The target was a DUF2285 domain-containing protein from Roseitalea, and the sequence used may represent just one domain of it.

Target sequence: MRAYRDLAPTDEMLTGYDRRCFKLYIMLIDADDAGVPWDDSYPHLFDEPIGAHRQQAERRHRSHLHRARWMTAAGYRQLL

The site was largely helical. It offered a hydrophobic patch around Phe22, Ile26, Met27 and Ile29, along with Thr72, the positive charge of Lys23 and the negative charges of Asp30 and Asp33. The binder was a nanobody, whose three variable loops are called CDR1, CDR2 and CDR3.

Starting nanobody: QVQLQESGGGLVQPGGSLRLSCAASGDTFRIAGIGWYRQSPGKQRELVATITRGGTTIHVYSVKGRFTISRENAKNAWYLQMNSLKPEDTGVYYCHAWLYGAPDSWGQGTQVTVSS

The predicted pose of the binder on its target:
């Protein structure tokens, strides 16, 4: 079983999955802030080679980075 | 390995302020972000604030923005500014680091007591 979903949640509330992904979200933000291309960071962050499914890997990275940025802007209020 | 050392805790009256500091040493290149957690007696440790290496903050978990996390520029030091302190803020405050390629690191904690 993969450790990560194909797409991050889009819920208005933090989910259990988001809480398990918190370290991933911090690392995604850090890599993105440093200007690291997604395909350079993806294998280390998701512990998965890109392989033949490049579009799927890019979507996974993009959706999780988007969720991570949402967490910094809005979702933090739910980290009670 | 990364070592974290907290300082700045103490006893303060309600409405007062404290500034906690966290200094990191060792393999600090692994640090993706720093967080502050607190643990009140009989309760679970809870996240208060996080800042990434690049300065992106997860807004401080606090009532109405009373706490602010920041980083000392060009150093391996971070701060938690705590204003308008209340008795419910009493607890042990821990510095925490998310590390690339390693388990998270924790400091030993610093006691904050808000009491008359």
């Amino acid at each position: 079983m993969r450790a990560y979903r194909d797409l991050a949640p889009t819920d208005e509330m933090l989910t259990g999955y988001d809480r398990r992904c918190f370290k991933l979200y911090i690392m995604l933000i850090d890599a993105d802030d440093a200007g690291v291309p997604w395909d350079d960071s993806y294998p280390h962050l998701f512990d998965e080679p890109i392989g033949a499914h490049r579009q799927q890997a890019e979507r996974r990275h993009r959706s999780h980075l988007h969720r991570a940025r949402w967490m910094t802007a809005a979702g933090y209020r739910q980290l009670l | 390995q990364v070592q974290l050392q907290e300082s700045g805790g103490g006893l303060v009256q309600p409405g007062g302020s404290l500034r906690l500091s966290c200094a990191a040493s060792g393999d600090t290149f692994r640090i993706a972000g720093i967080g502050w957690y607190r643990q009140s007696p009989g309760k679970q440790r809870e996240l208060v604030a996080t800042i990434t290496r690049g300065g992106t903050t997860i807004h401080v978990y606090s009532v109405k923005g009373r706490f602010t996390i920041s980083r000392e520029n060009a150093k391996n030091a971070w701060y938690l500014q705590m204003n308008s302190l209340k008795p419910e803020d009493t607890g042990v405050y821990y510095c925490h680091a998310w590390l690339y390629g390693a388990p998270d690191s924790w400091g030993q904690g610093t006691q904050v007591t808000v009491s008359s």

Numbering runs sequentially along each chain and follows no antibody convention. Every structure here, and every gain, loss or lack of change, was computed rather than measured.

At the start, the binder's Trp98 lay against target Phe22, Lys23 and Ile26, with binder Leu47, Thr52 and Ile58 covering more of the patch. Salt bridges joined binder Arg53 to target Asp30 and binder Asp104 to target Lys23. Each round mutated the parent, meaning the best nanobody so far, and was compared with it.

Round 1 introduced T52V+I58M+D104S, and predicted affinity fell sharply. In the parent's CDR2, Thr52 had touched target Ile26 and Ile29, and Ile58 had touched target Phe22 and Thr72. Serine at CDR3 position 104 removed the charge that paired with target Lys23. The variant could not be placed reliably, and no one mutation could be blamed.

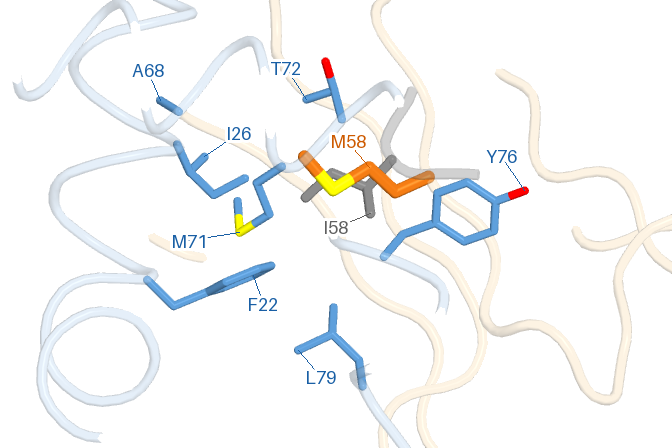
I58M is overlaid on the parent's pose near target Phe22, Thr72 and Tyr76, with the old side chain gray, the new one orange and target residues blue. In every panel, a dashed line is a polar contact in that particular model; some don't hold up in repeat predictions, and the text doesn't count them.

In round 2, G33N ranked far lower. The binder's Gly33, in CDR1, had only grazed target Ile26, and with asparagine no dependable binding mode emerged. Glycine fits tight spaces and permits unusual backbone angles, so it can matter even where it makes little contact.

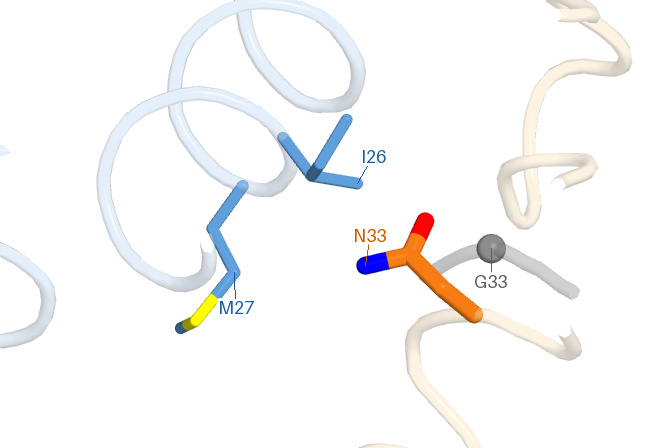
G33N is shown beside target Ile26 and Met27.

With G54S in round 3, computed binding went up. Gly54 in CDR2 had scarcely reached target Asp30 and Asp33, whereas serine rested against Asp33 and hydrogen-bonded to it. A small hydroxyl donor suits a carboxylate, which probably explained the gain. This variant became the parent.

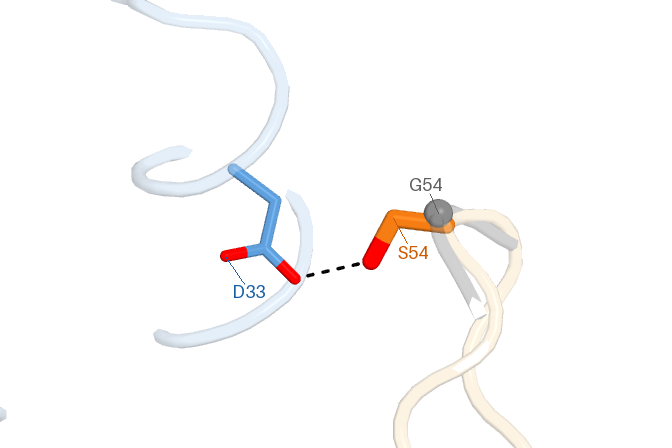
G54S is shown with target Asp33.

Round 4 tested G33M, which brought a large decrease in predicted affinity. A long side chain replaced the glycine near target Ile26, and the model found no convincing complex. Methionine's hydrophobic character might have suited isoleucine, so lack of room seemed the likelier problem.

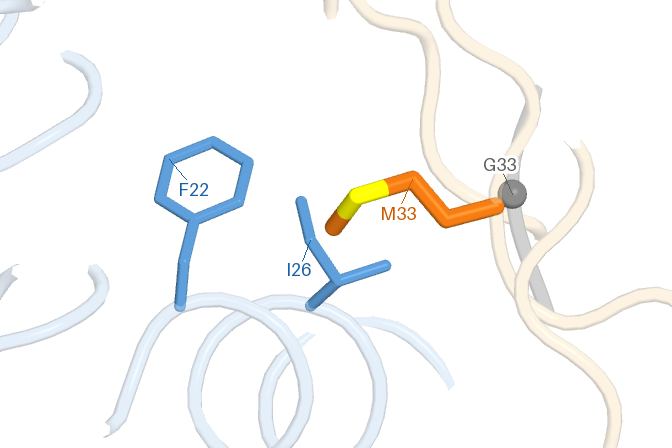
G33M is laid onto the parent's pose beside target Phe22 and Ile26.

S54G+Y100L+D104S, in round 5, sent computed binding far down. It removed the serine bonded to target Asp33, the CDR3 tyrosine that hydrogen-bonded to target Asp30 and the Met27 backbone, and the charge facing target Lys23. The combined loss of polar partners may explain why the pose became uncertain.

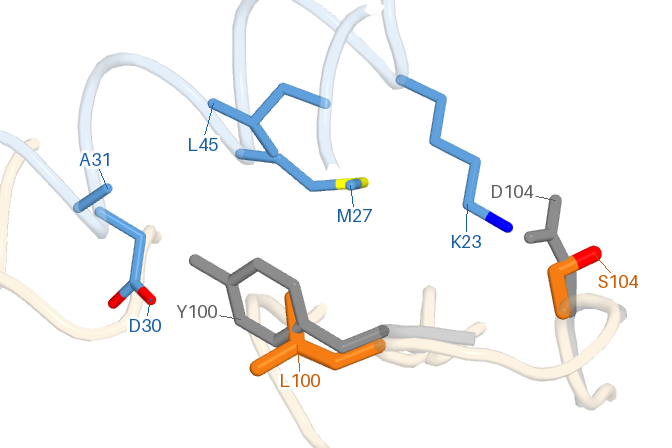
Y100L and D104S are overlaid on the parent's pose near target Lys23, Met27 and Asp30.

Round 6 combined A32R+T50N+S54P and ranked much lower. The binder's Ala32 had nestled against target Met27 and Asp30, while its Thr50 had brushed target Phe22 and Ile26. Arginine could have crowded CDR1, and proline could not reproduce serine's bond to target Asp33. Without a trustworthy pose, the cause stayed open.

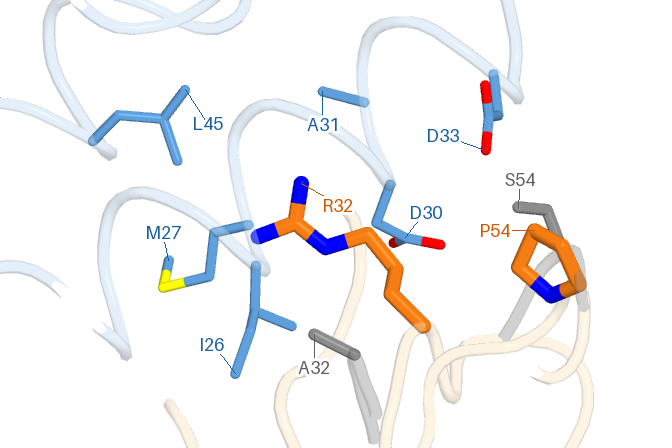
A32R and S54P appear with target Met27, Asp30 and Asp33.

For S54G+Y100L+A102S in round 7, predicted affinity decreased. The binder's Gly54 lost the hydrogen bond to target Asp33, and its Leu100 still touched target Met27 but lacked tyrosine's hydrogen bonds. Ser102 kept the bond to target Lys23, as expected for one made through the backbone. Elsewhere, binder Thr52 and Thr56 left target Ile29, while Asp104 gained packing against target Lys23. Undoing G54S plausibly contributed to the decline.

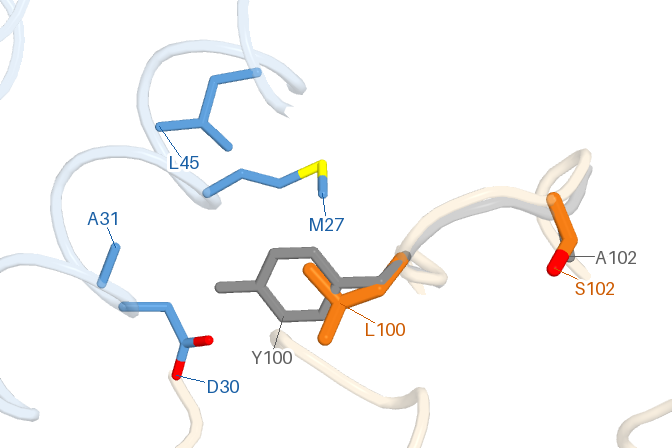
Y100L and A102S are drawn with target Met27, Asp30, Ala31 and Leu45.

Round 8 repeated G33N, now on the parent carrying Ser54, and computed binding again went down steeply. No reliable pose was found, so the added bond to target Asp33 apparently could not offset an asparagine near target Ile26.

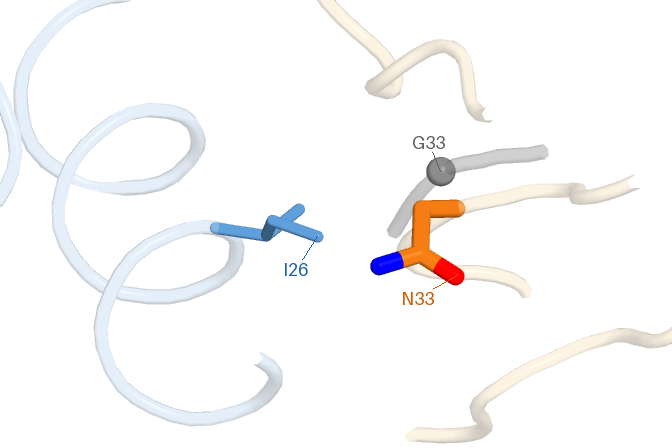
G33N appears next to target Ile26.

In round 9, A32D+R53I+I58P made predicted affinity fall heavily. Target Asp30 lost its salt-bridge partner, binder Arg53, while the alanine beside it became a potentially repulsive aspartate. Proline may also have distorted the binder's backbone where Ile58 had met target Phe22, Thr72 and Tyr76. The modelled complex was too uncertain to separate these effects.

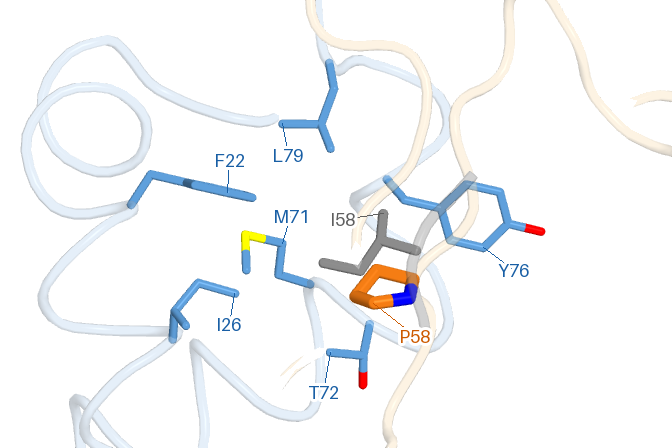
I58P is superimposed on the parent's pose near target Phe22, Thr72 and Tyr76.

The round 10 variant, R53Y+L99M+Y100N, ranked far below the parent. Binder Arg53 and Tyr100 had both engaged target Asp30, whereas Leu99 had bonded to target Lys23 through its backbone. Replacing both partners of that aspartate may have been costly, although no credible pose showed what the new residues did.

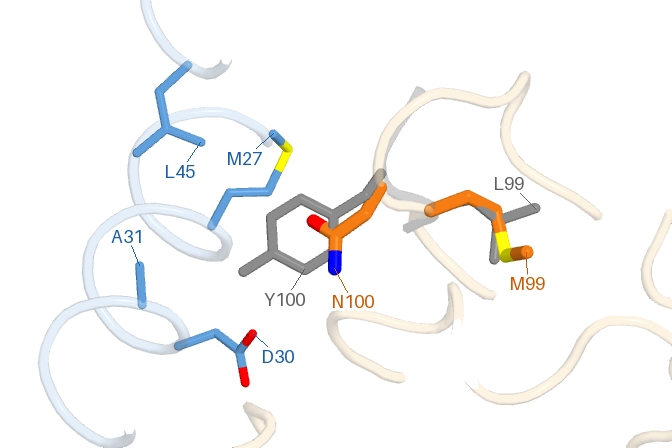
Y100N and L99M are laid onto the parent's pose near target Met27, Asp30 and Leu45.

Round 11 tried Y100A alone, and predicted affinity was essentially unchanged, so the parent was kept. Alanine hardly reached target Met27 and gave up tyrosine's hydrogen bonds. Binder Thr56 also lost its contacts with target Ile29 and Asp33, while Asp104 added packing against target Lys23. The contacts did not explain why these losses cost so little. A well-connected side chain can prove dispensable when tested by itself.

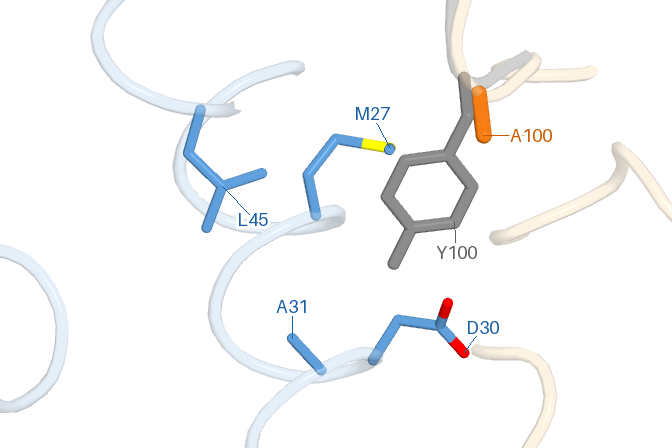
Y100A is shown among target Met27, Asp30, Ala31 and Leu45.

After D104E in round 12, computed binding went down. Glutamate kept the charge that had paired with target Lys23 but added a methylene group, and the binder's placement became doubtful. This suggested that side-chain length mattered here, and that a negative charge alone was insufficient.

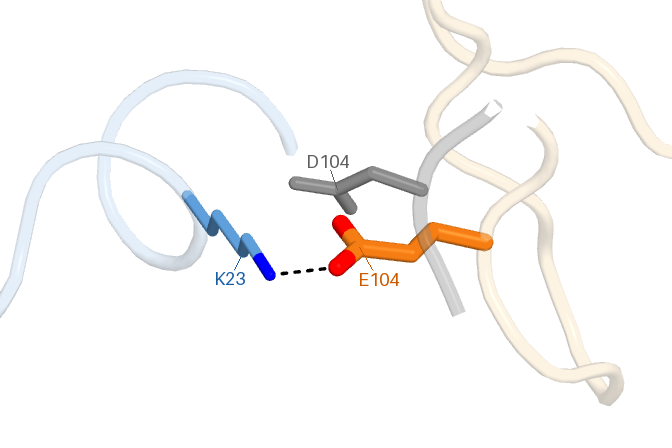
D104E is drawn with target Lys23.

Round 13 brought G33A+S54G+Y100F, with a steep fall in predicted affinity. The binder gained a methyl group near target Ile26 and lost the hydroxyls of Ser54 and Tyr100, residues that had bonded to target Asp33 and Asp30 respectively. The pose was unresolved, and alanine's effect could not be told apart from those losses.

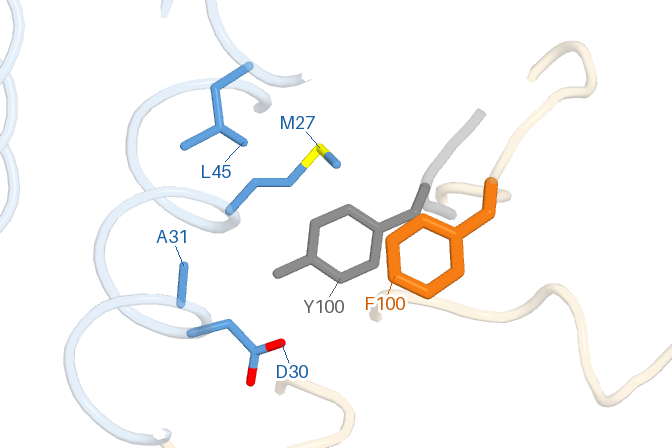
Y100F appears beside target Met27, Asp30, Ala31 and Leu45.

W98R, in round 14, ranked much lower. The CDR3 tryptophan had spread across target Phe22, Lys23 and Ile26, and arginine yielded no well-defined complex. A positive charge probably fitted poorly against hydrophobic residues and next to a lysine.

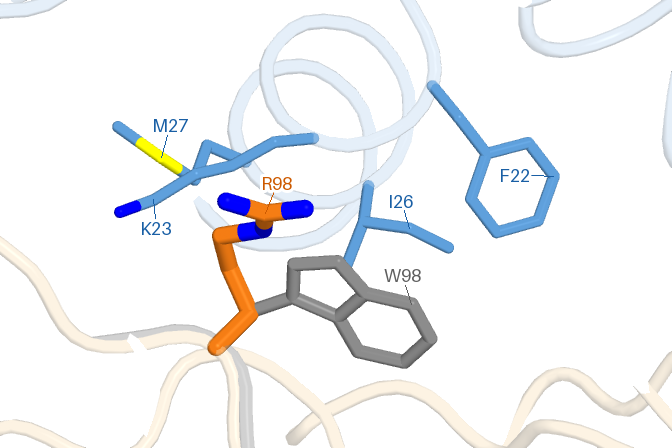
W98R is overlaid on the parent's pose with target Phe22, Lys23, Ile26 and Met27.

In round 15, T57E+L99I+Y100F decreased predicted affinity greatly. Binder Thr57 had only skimmed target Thr72, Leu99 had used its backbone to reach target Lys23, and Tyr100 had already proved replaceable by alanine. The old contacts offered no clear explanation, and new ones could not be assigned.

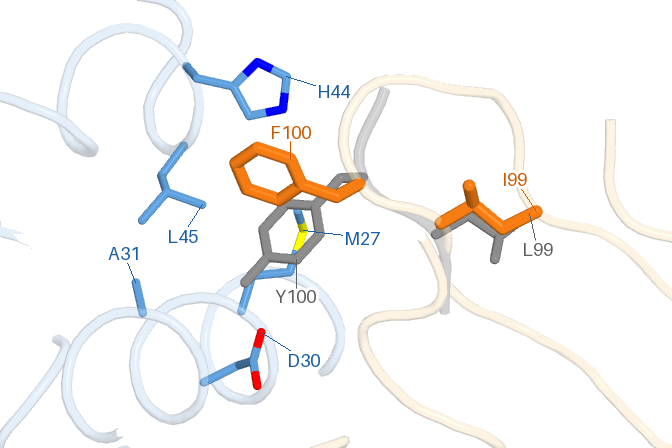
Y100F and L99I are shown near target Met27, Asp30, His44 and Leu45.

Round 16 tested G33L, and computed binding dropped sharply. Like asparagine and methionine, leucine at this position near target Ile26 left the binder without a reliable placement. Polar and hydrophobic replacements had fared alike, pointing to bulk as the likely problem.

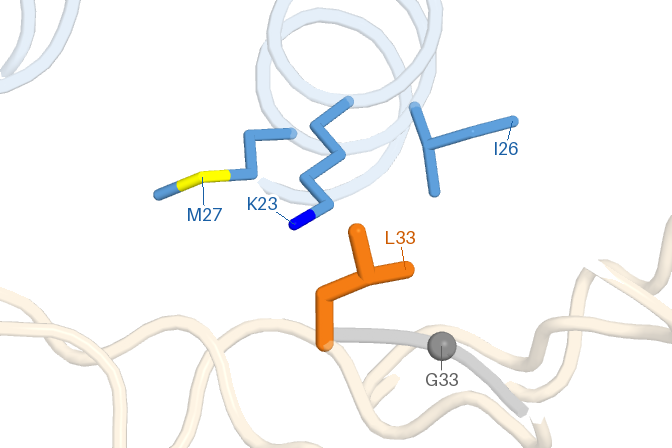
G33L is drawn beside target Lys23, Ile26 and Met27.

Round 17 combined G33A+I58V+W98M, and predicted affinity rose markedly. The binder's Ala33, like glycine, only grazed target Ile26. Its shorter Val58 kept contact with target Thr72 but let go of Phe22 and Tyr76. Met98 preserved tryptophan's contacts with target Phe22, Lys23 and Ile26 and also reached Met27.

Other binder residues adjusted. Thr52 exchanged target Ile26 and Ile29 for Asp30, Arg53 added a backbone hydrogen bond to that aspartate, and framework Val60 met target Leu80, while Leu99 lost its bond to target Lys23. Flexible methionine and smaller valine may have let the surfaces settle together better, but none of the mutations was tested alone. All three were carried into the new parent.

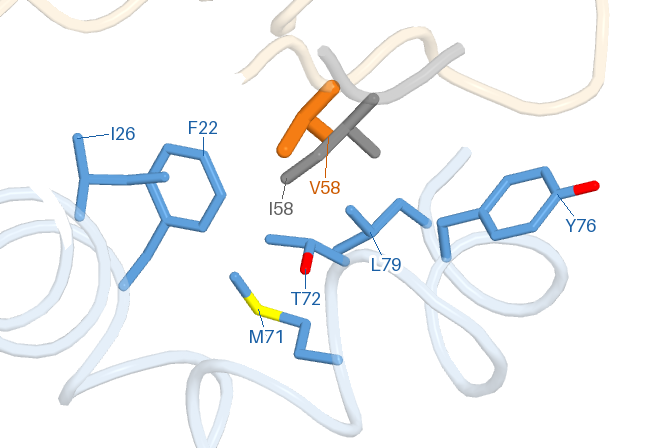
I58V is shown with target Phe22, Thr72, Tyr76 and Leu79.

With T52Y+V58P+L99P in round 18, the design ranked far lower. Binder Thr52 had leaned on target Asp30 and Val58 on target Thr72, while Leu99 had just brushed target Met27. A bulky ring and prolines in CDR2 and CDR3 could have disturbed loop shape, though no dependable pose confirmed it. The parent was retained.

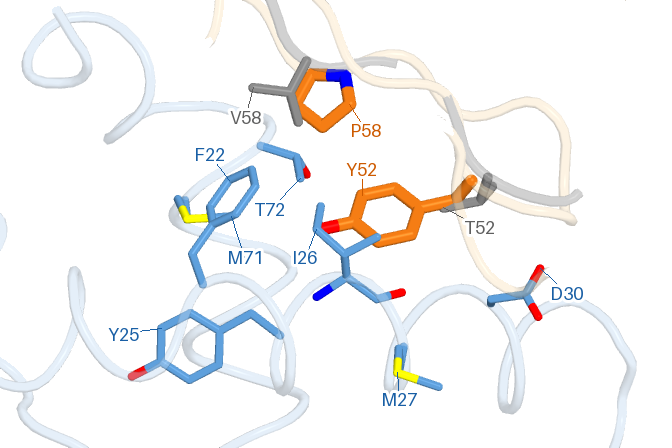
T52Y and V58P are laid onto the parent's pose near target Phe22, Ile26, Asp30 and Thr72.

The best design overall came from round 17 and carried G33A+G54S+I58V+W98M. It ranked far higher than the starting nanobody, and its interface was predicted with moderate confidence.

Final nanobody: QVQLQESGGGLVQPGGSLRLSCAASGDTFRIAAIGWYRQSPGKQRELVATITRSGTTVHVYSVKGRFTISRENAKNAWYLQMNSLKPEDTGVYYCHAMLYGAPDSWGQGTQVTVSS

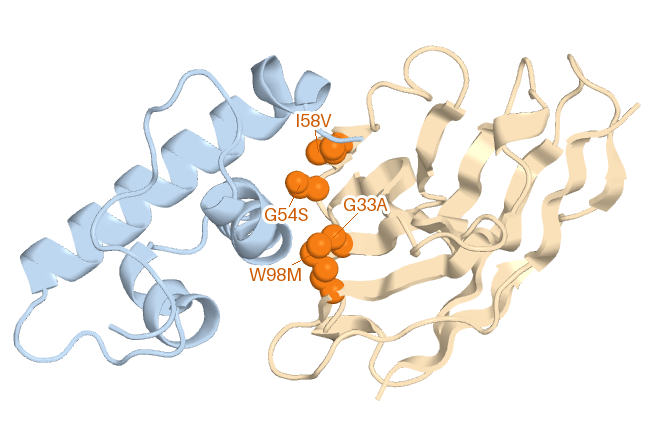
The whole final complex shows the target in pale blue and the binder in pale orange, with side chains that differ from the start as orange spheres.

For this target, the predictions favored a hydrophobic center bordered by matched polar groups. Binder position 98 suited a nonpolar side chain over target Phe22, Ile26 and Met27, with methionine doing best in the company of Ala33 and Val58. At the acidic edge, the favored binder offered Arg53 to target Asp30 and the small hydroxyl-bearing Ser54 and Thr56 to target Asp33, although only Ser54 was tested by itself. Opposite target Lys23, aspartate was preferred to glutamate at position 104. The framework extended the modelled interface, with Leu47 on target Phe22, and Val60, Tyr61 and Lys64 along the target's C-terminal end.

The predictions disfavored asparagine, leucine or methionine at binder position 33 and arginine at 98. Combinations that introduced prolines or removed either salt bridge also ranked lower. Tyr100, despite its hydrogen bonds, could become alanine with little computed effect in the parent where that was tried.